Engineer: Which surface of the target does the binder cover? The target is a thioredoxin family protein from Bacillaceae, possibly one domain of it, and the binder is a nanobody.

Target sequence: MKQQLSYLILTSFLLTSGCWATEAVTNYPFENEEEQIITVLFSNNHTIQNESSFYDALLEFQQLYPDYDLPLTIVYEDERDIIQYFEITEFPTLLVIDGQTVELRIEGHHGKEDILNKLNSIVPQQM

Starting nanobody: QVQLQESGGGLVQAGGSLRLSCAASGGTISDYNFGWFRQAPGKEREFVAASIAAIDYTYYADSVRGRFTISRDNAKNTVYLEMNSLKPEDTAVYYCAALSASNPFSFRPSAFDFWGQGTQVTVSS

The predicted pose of the binder on its target:
């Protein structure tokens, strides 16, 4: 009885793979439009040393590309469903999302120039 | 809709200091992200400083970092720009701008929905 119940629970979990994560995986958590690019910073502390390089890089990127907007949304560590949806394992993490597709993922602490170089990689090339 | 009124501008000698005020009405400043922008004659409006409500954090253009400080006083419903070590190139009309904190933040003027009328800052050599 107890062993049979354990098998049913395990089998049900395996047969409905992603059931425990269905709402976290299948429900895109933001309300941006399909053609809109957004930037999301996942944060678990408020110290300038951990996150300032990301803000500095985004500011410099805007100055370099004044017609290319990357609006920033900040998600804190207590937003567990959003963190699970994007499989965030490090803080800080920066995502650039085009529509609902992650185009750029920068995980962990980085310097401003490294972040800026990665942001530059998503800019359409001039012909 | 929030309305913004700048004050505190004026004439100051190079190396001097000024504090600009942005008094808000029709809304509570804790619900908004704020930016200070400036525009010199014949130039585009440029970013100076920002205060992000959600993280209570501030960002500065490279040209003013270390000299300018943005801050909030919730009791007075007012945002400040404290400007120290002023230079002649800081001469401009300074604008306070607000964006609902529920909206994604951007450093661009076009991202901000609410603007003050501006206050003139003139730095003599």
């Amino acid at each position: 009885m107890k062993q049979q119940l354990s098998y049913l629970i395990l089998t049900s979990f395996l047969l409905t793979s992603g059931c425990w994560a269905t709402e976290a995986v299948t429900n895109y958590p933001f309300e941006n439009e399909e053609e809109q690019i957004i930037t999301v910073l996942f944060s678990n502390n408020h110290t300038i040393q951990n996150e300032s390089s990301f803000y500095d890089a985004l500011l410099e990127f805007q100055q370099l590309y004044p017609d290319y907007d990357l609006p920033l949304t900040i998600v804190y560590e207590d937003e567990r469903d959003i963190i699970q949806y994007f499989e965030i394992t490090e803080f800080p993490t920066l995502l650039v999302i085009d529509g609902q597709t992650v185009e750029l993922r920068i995980e962990g602490h980085h310097g401003k120039e490294d972040i800026l170089n990665k942001l530059n990689s998503i800019v359409p090339q001039q012909m | 809709q929030v309305q913004l009124q700048e004050s505190g501008g004026g004439l100051v000698q190079a190396g001097g200091s000024l504090r600009l005020s942005c008094a808000a009405s029709g809304g509570t400043i804790s619900d908004y992200n704020f930016g200070w922008f400036r525009q010199a004659p014949g130039k585009e409006r440029e970013f100076v400083a920002a205060s992000i409500a959600a993280i209570d954090y501030t960002y500065y253009a490279d040209s003013v970092r270390g000299r300018f400080t943005i801050s909030r006083d919730n009791a007075k419903n007012t945002v400040y720009l404290e400007m120290n070590s002023l230079k002649p190139e800081d001469t401009a009309v300074y604008y306070c701008a607000a964006l609902s904190a529920s909206n994604p933040f951007s450093f661009r003027p076009s991202a901000f929905d609410f603007w003050g009328q501006g206050t003139q800052v003139t730095v003599s050599s």

Analyst: The modelled site spans a helical stretch, nearby strands and adjoining loops, with a mix of hydrophobic, polar and acidic side chains. All structures and binding effects here are computed, and only experiments could confirm them. Numbering runs sequentially along each chain, without an antibody scheme.

Engineer: The starting nanobody is the current lead. What do P104T, F105G and S106Q in CDR3 do?

Analyst: The modelled interface deteriorates. Neither the start nor this variant has a reliable placement on the target, so contacts cannot explain it. Losing a proline and adding a glycine may loosen the loop, but the three effects cannot be separated.

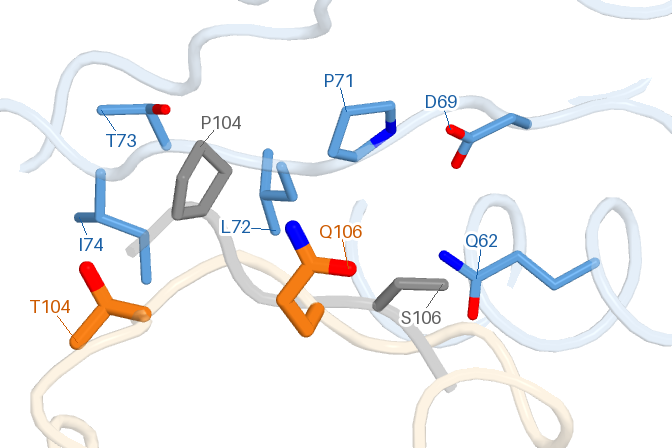
S106Q and P104T, with old side chains in gray, new ones in orange, and target residues including Gln62, Pro71 and Leu72 in blue. Throughout, dashed lines are the polar contacts of just the one model drawn; some don't hold up in repeat predictions, and the text doesn't count them.

Engineer: And F105S alone?

Analyst: It also makes the modelled interface deteriorate. A large aromatic side chain in CDR3 becomes small and polar. Hydrophobic bulk may matter here, though the binding geometry remains uncertain.

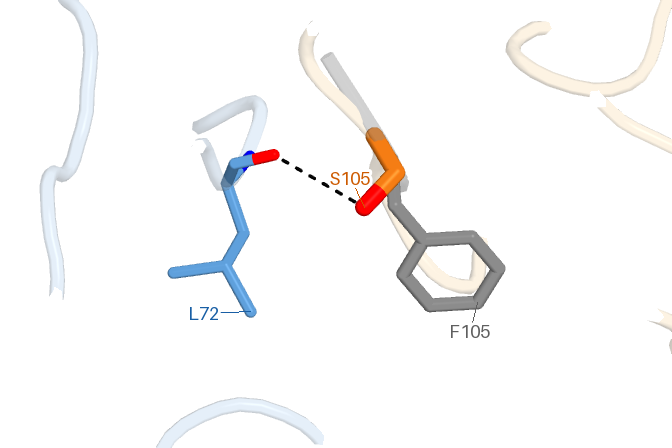
F105S, shown with target Leu72.

Engineer: What about F107G, further along that loop?

Analyst: The modelled interface deteriorates again. Glycine removes the ring and frees the backbone. Either could be costly, and there is no dependable pose to distinguish them.

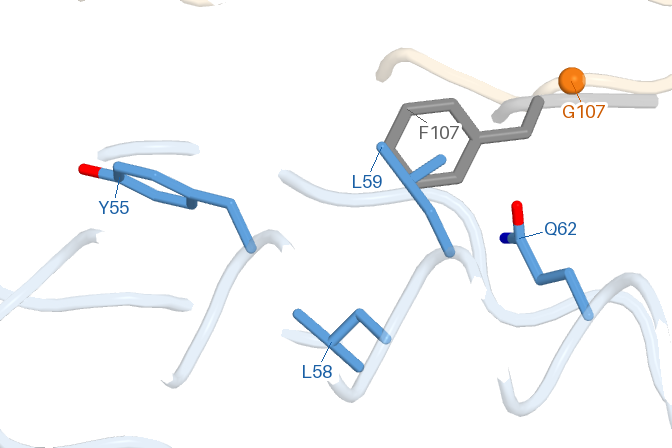
F107G, shown with target Tyr55, Leu58, Leu59 and Gln62.

Engineer: How does F107H fare?

Analyst: With histidine, too, the modelled interface deteriorates, and the placement stays unresolved. Histidine keeps a ring but is smaller and more polar, so both trials suggest that binder position 107 prefers a large nonpolar group.

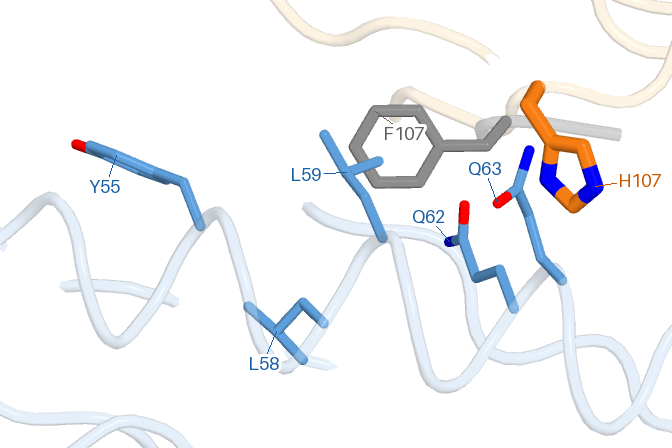
F107H, shown with target Tyr55, Leu58, Leu59, Gln62 and Gln63.

Engineer: What happens with I52E in CDR2?

Analyst: The modelled interface deteriorates. A charged carboxylate would be a poor replacement for isoleucine in a nonpolar setting, but there are no trustworthy contacts to confirm that reading.

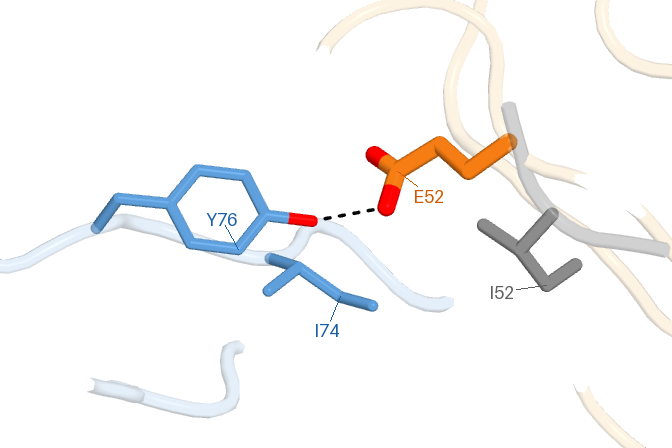
I52E, shown with target Ile74 and Tyr76.

Engineer: And Y59F, F107H and R108H together?

Analyst: The modelled interface deteriorates, so the start remains the current lead. CDR2 loses a hydroxyl, while CDR3 trades a phenyl ring and a positive charge for histidines. F107H is unfavorable alone, but without a settled pose the roles of the others are unknown.

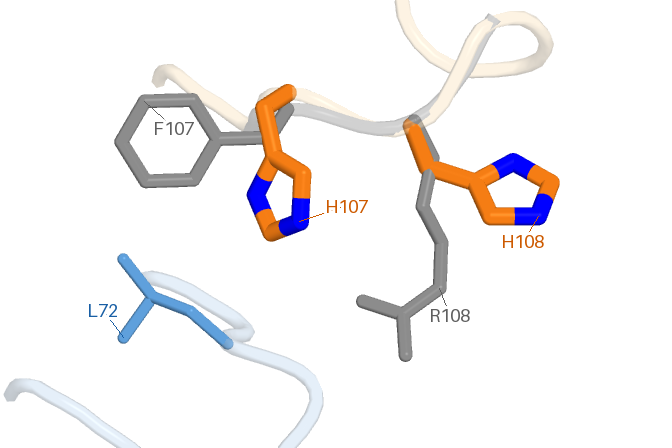
R108H and F107H, with the old binder laid onto the new pose and target Leu72 drawn.

Engineer: What comes of T28S, A53V and F105L?

Analyst: The modelled interface improves, and all three carry forward into the current lead. The nanobody now has a credible pose, in which the backbone of its Leu105 hydrogen-bonds to the backbone of target Leu72, on a strand. Binder Ser28 in CDR1 and Val53 in CDR2 make no consistent target contact, though they might influence loop shape. No single substitution can take the credit, and a backbone bond does not require leucine.

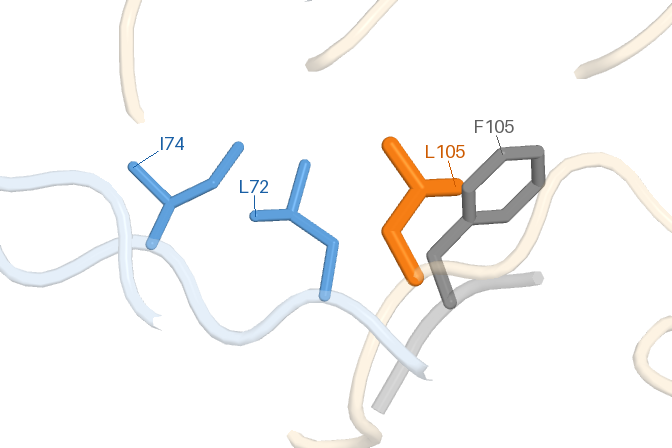
F105L, shown with target Leu72 and Ile74.

Engineer: From there, what do L105F, F107Y and R108I do?

Analyst: The modelled interface deteriorates sharply, and the pose becomes uncertain. In the current lead, binder Phe107 rests against target Tyr55 and Leu59. Binder Arg108 lies against target Gln62 and hydrogen-bonds to the backbone of target Pro66, and both binder residues bond to Gln62 through their backbones. Adding a hydroxyl at a hydrophobic patch or removing arginine's polar tip could hurt, but neither is isolated here.

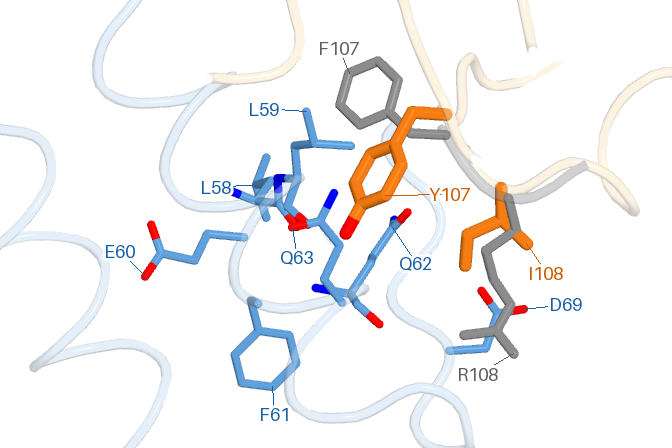
F107Y and R108I, with the variant laid onto the earlier design's pose, near target residues including Leu58, Leu59, Gln62 and Asp69.

Engineer: What about L105E?

Analyst: There is a large deterioration in the modelled interface. The pose with the backbone bond to target Leu72 is no longer reliable. Glutamate could make that same bond, so its side chain is the likely problem, perhaps because it brings a charge beside a nonpolar part of the strand.

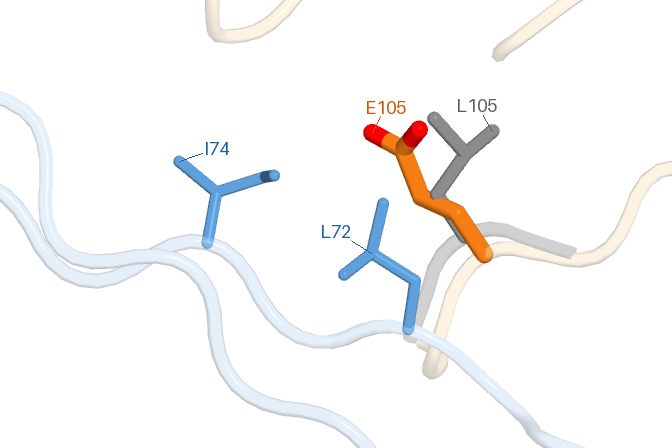
L105E, shown with target Leu72 and Ile74.

Engineer: And Y57F, L99K and L105F?

Analyst: The modelled interface deteriorates, leaving no clear placement. In the current lead, Tyr57 of CDR2 sits against target Ile48 and Tyr55, while Leu99 of CDR3 has no regular target contact. A lysine there might disturb the loop itself, but the cause cannot be assigned to one substitution.

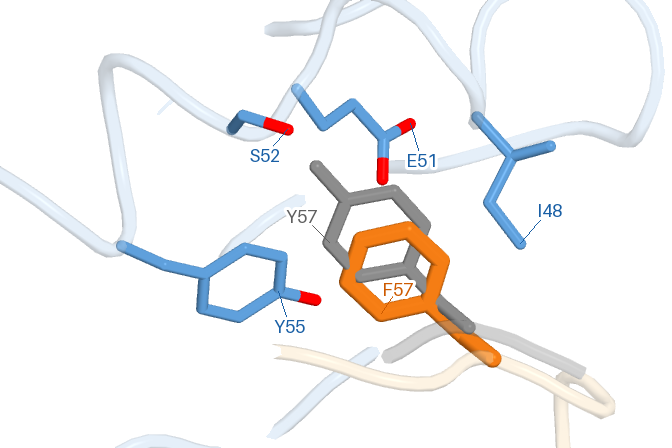
Y57F, shown with target Ile48, Glu51, Ser52 and Tyr55.

Engineer: What does Y59R do in CDR2?

Analyst: It makes the modelled interface deteriorate, and the pose loses definition. Binder Tyr59 lies across target Tyr55, Asp56 and Leu59 and hydrogen-bonds to the Asp56 backbone. Arginine might seem a natural partner for aspartate, but it probably cannot replace the ring's fit against the helix.

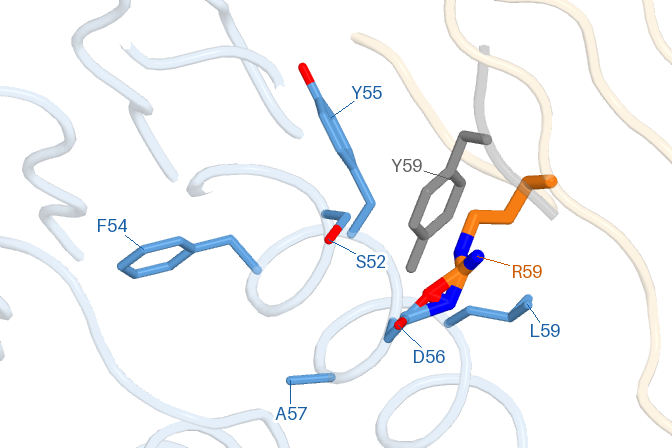
Y59R, shown with target residues including Tyr55, Asp56 and Leu59.

Engineer: How about R108L?

Analyst: The modelled interface holds about level, and the current lead keeps arginine. Binder Leu108 gives up arginine's hydrogen bonds to target Gln62 and Pro66 and instead leans on target Pro66 and Asp69. The pose shifts, separating binder Ile52 from target Tyr55 and binder Ile55 from target Tyr76. The new arrangement may offset those losses.

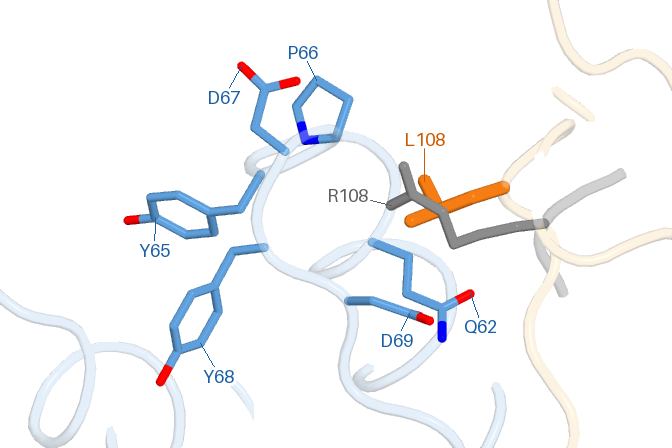
R108L, shown with target residues including Gln62, Pro66 and Asp69.

Engineer: What is the result of F112W?

Analyst: The modelled interface improves, and Trp112 joins the current lead. Neither ring at this CDR3 position contacts the target consistently, so contacts do not explain the gain. The larger ring might support the loop's conformation.

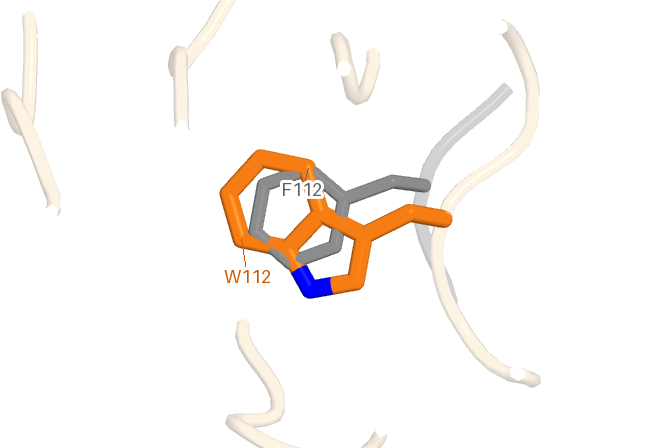
F112W, with no target residue close enough to be drawn.

Engineer: And Y57M?

Analyst: Here the modelled interface deteriorates. Methionine still touches target Ile48 and Tyr55, as tyrosine does, but the backbone of binder Arg108 loses its hydrogen bond to target Gln62. A flexible chain may brace the nanobody less well than a flat ring, even with the same neighbors.

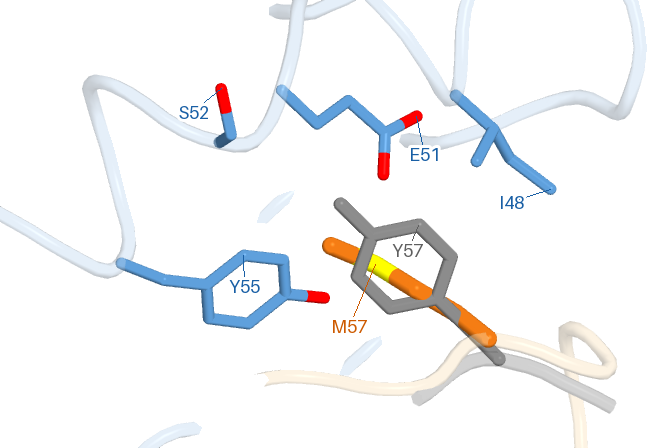
Y57M, shown with target Ile48, Glu51, Ser52 and Tyr55.

Engineer: What does L105F do by itself?

Analyst: The modelled interface improves greatly, and the current lead takes back the original phenylalanine. Both residues nestle against target Leu72 and bond to its backbone, so the ring may simply fill the space better. Elsewhere, binder Asp62 is no longer close to target Asp56, which may ease repulsion, although hydrogen bonds disappear between binder Tyr59 and the target Tyr55 backbone, and between the binder Phe107 backbone and target Gln62. The earlier combinations containing L105F may have suffered from their other substitutions, or from lacking Trp112.

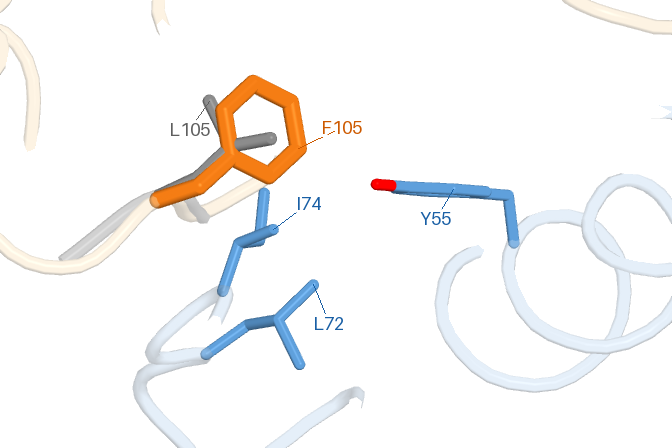
L105F, shown with target Tyr55, Leu72 and Ile74.

Engineer: What about I55S in CDR2?

Analyst: The modelled interface deteriorates severely. Binder Ile55 fits against target Ile74 and Tyr76, whereas serine only grazes target Ile48 and Tyr76, probably leaving that hydrophobic patch poorly covered. Binder Phe105 also loses its packing against target Leu72, and binder Asp62 again approaches the like-charged target Asp56. New contacts from binder Ala54 to target Tyr76 and binder Arg108 to target Pro66 do not compensate.

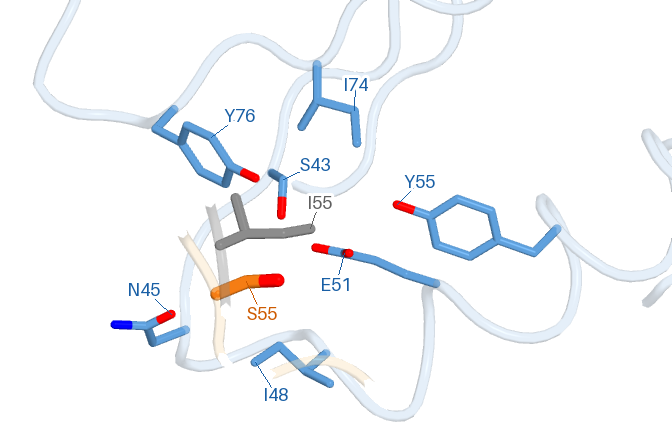
I55S, shown with target residues including Ile48, Ile74 and Tyr76.

Engineer: And I52F?

Analyst: The modelled interface deteriorates. Phenylalanine meets target Tyr55 and Ile74 just as isoleucine does, and binder Arg108 even gains packing against target Pro66 and a hydrogen bond to its backbone. The contacts therefore do not explain the loss. Together with I52E, it suggests that this position prefers a nonpolar side chain of moderate size.

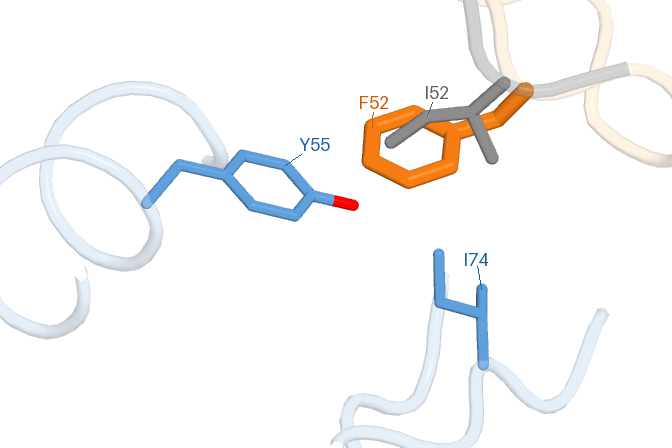
I52F, shown with target Tyr55 and Ile74.

Engineer: Which design is best overall?

Analyst: The one carrying T28S, A53V and F112W, whose modelled interface is confidently placed and greatly improved over the start. None of these three residues makes a steady target contact, so any benefit from them is presumably indirect.

Final nanobody: QVQLQESGGGLVQAGGSLRLSCAASGGSISDYNFGWFRQAPGKEREFVAASIVAIDYTYYADSVRGRFTISRDNAKNTVYLEMNSLKPEDTAVYYCAALSASNPFSFRPSAWDFWGQGTQVTVSS

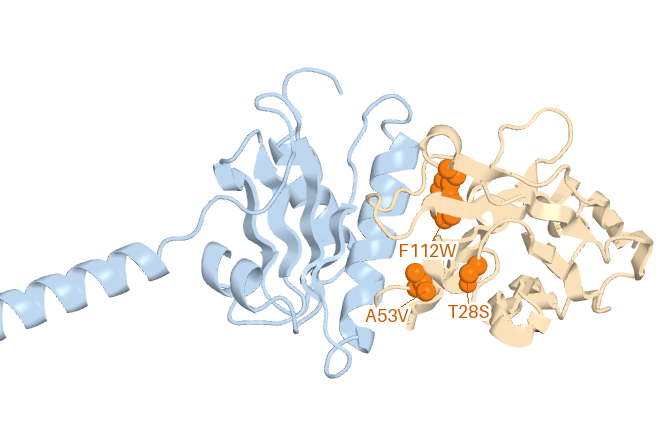
The whole final complex, with the target in pale blue, the binder in pale orange and side chains that differ from the start as orange spheres.

Engineer: So what does this target want from a binder?

Analyst: The predictions favor hydrophobic cover for its helix and neighboring strand. On the helical side, that means aromatic rings: binder Phe107 on target Tyr55, Leu58 and Leu59, binder Tyr57 on target Ile48 and Tyr55, and binder Tyr59 on target Tyr55, with hydrogen bonding to target Asp56. Framework Phe47 adds packing against target Leu59.

Along the strand, they favor branched aliphatic side chains, with binder Ile52 on target Tyr55 and Ile74 and binder Ile55 on target Ile74 and Tyr76. They also favor binder Phe105, which packs against target Leu72 and pairs with its backbone, beside binder Pro104 on target Pro71. Framework Arg65 and CDR3 Arg108 form salt bridges with target Asp56 and Asp69 respectively, although leucine is tolerated at 108 in an earlier lead.

Away from the contacts, the predictions favor keeping Trp112, along with Ser28 and Val53, whose separate effects are untested. They disfavor glutamate at binder positions 52 and 105, small or polar replacements at 55, 105 and 107, extra bulk at 52, and trading the rings at 57 and 59 for flexible chains.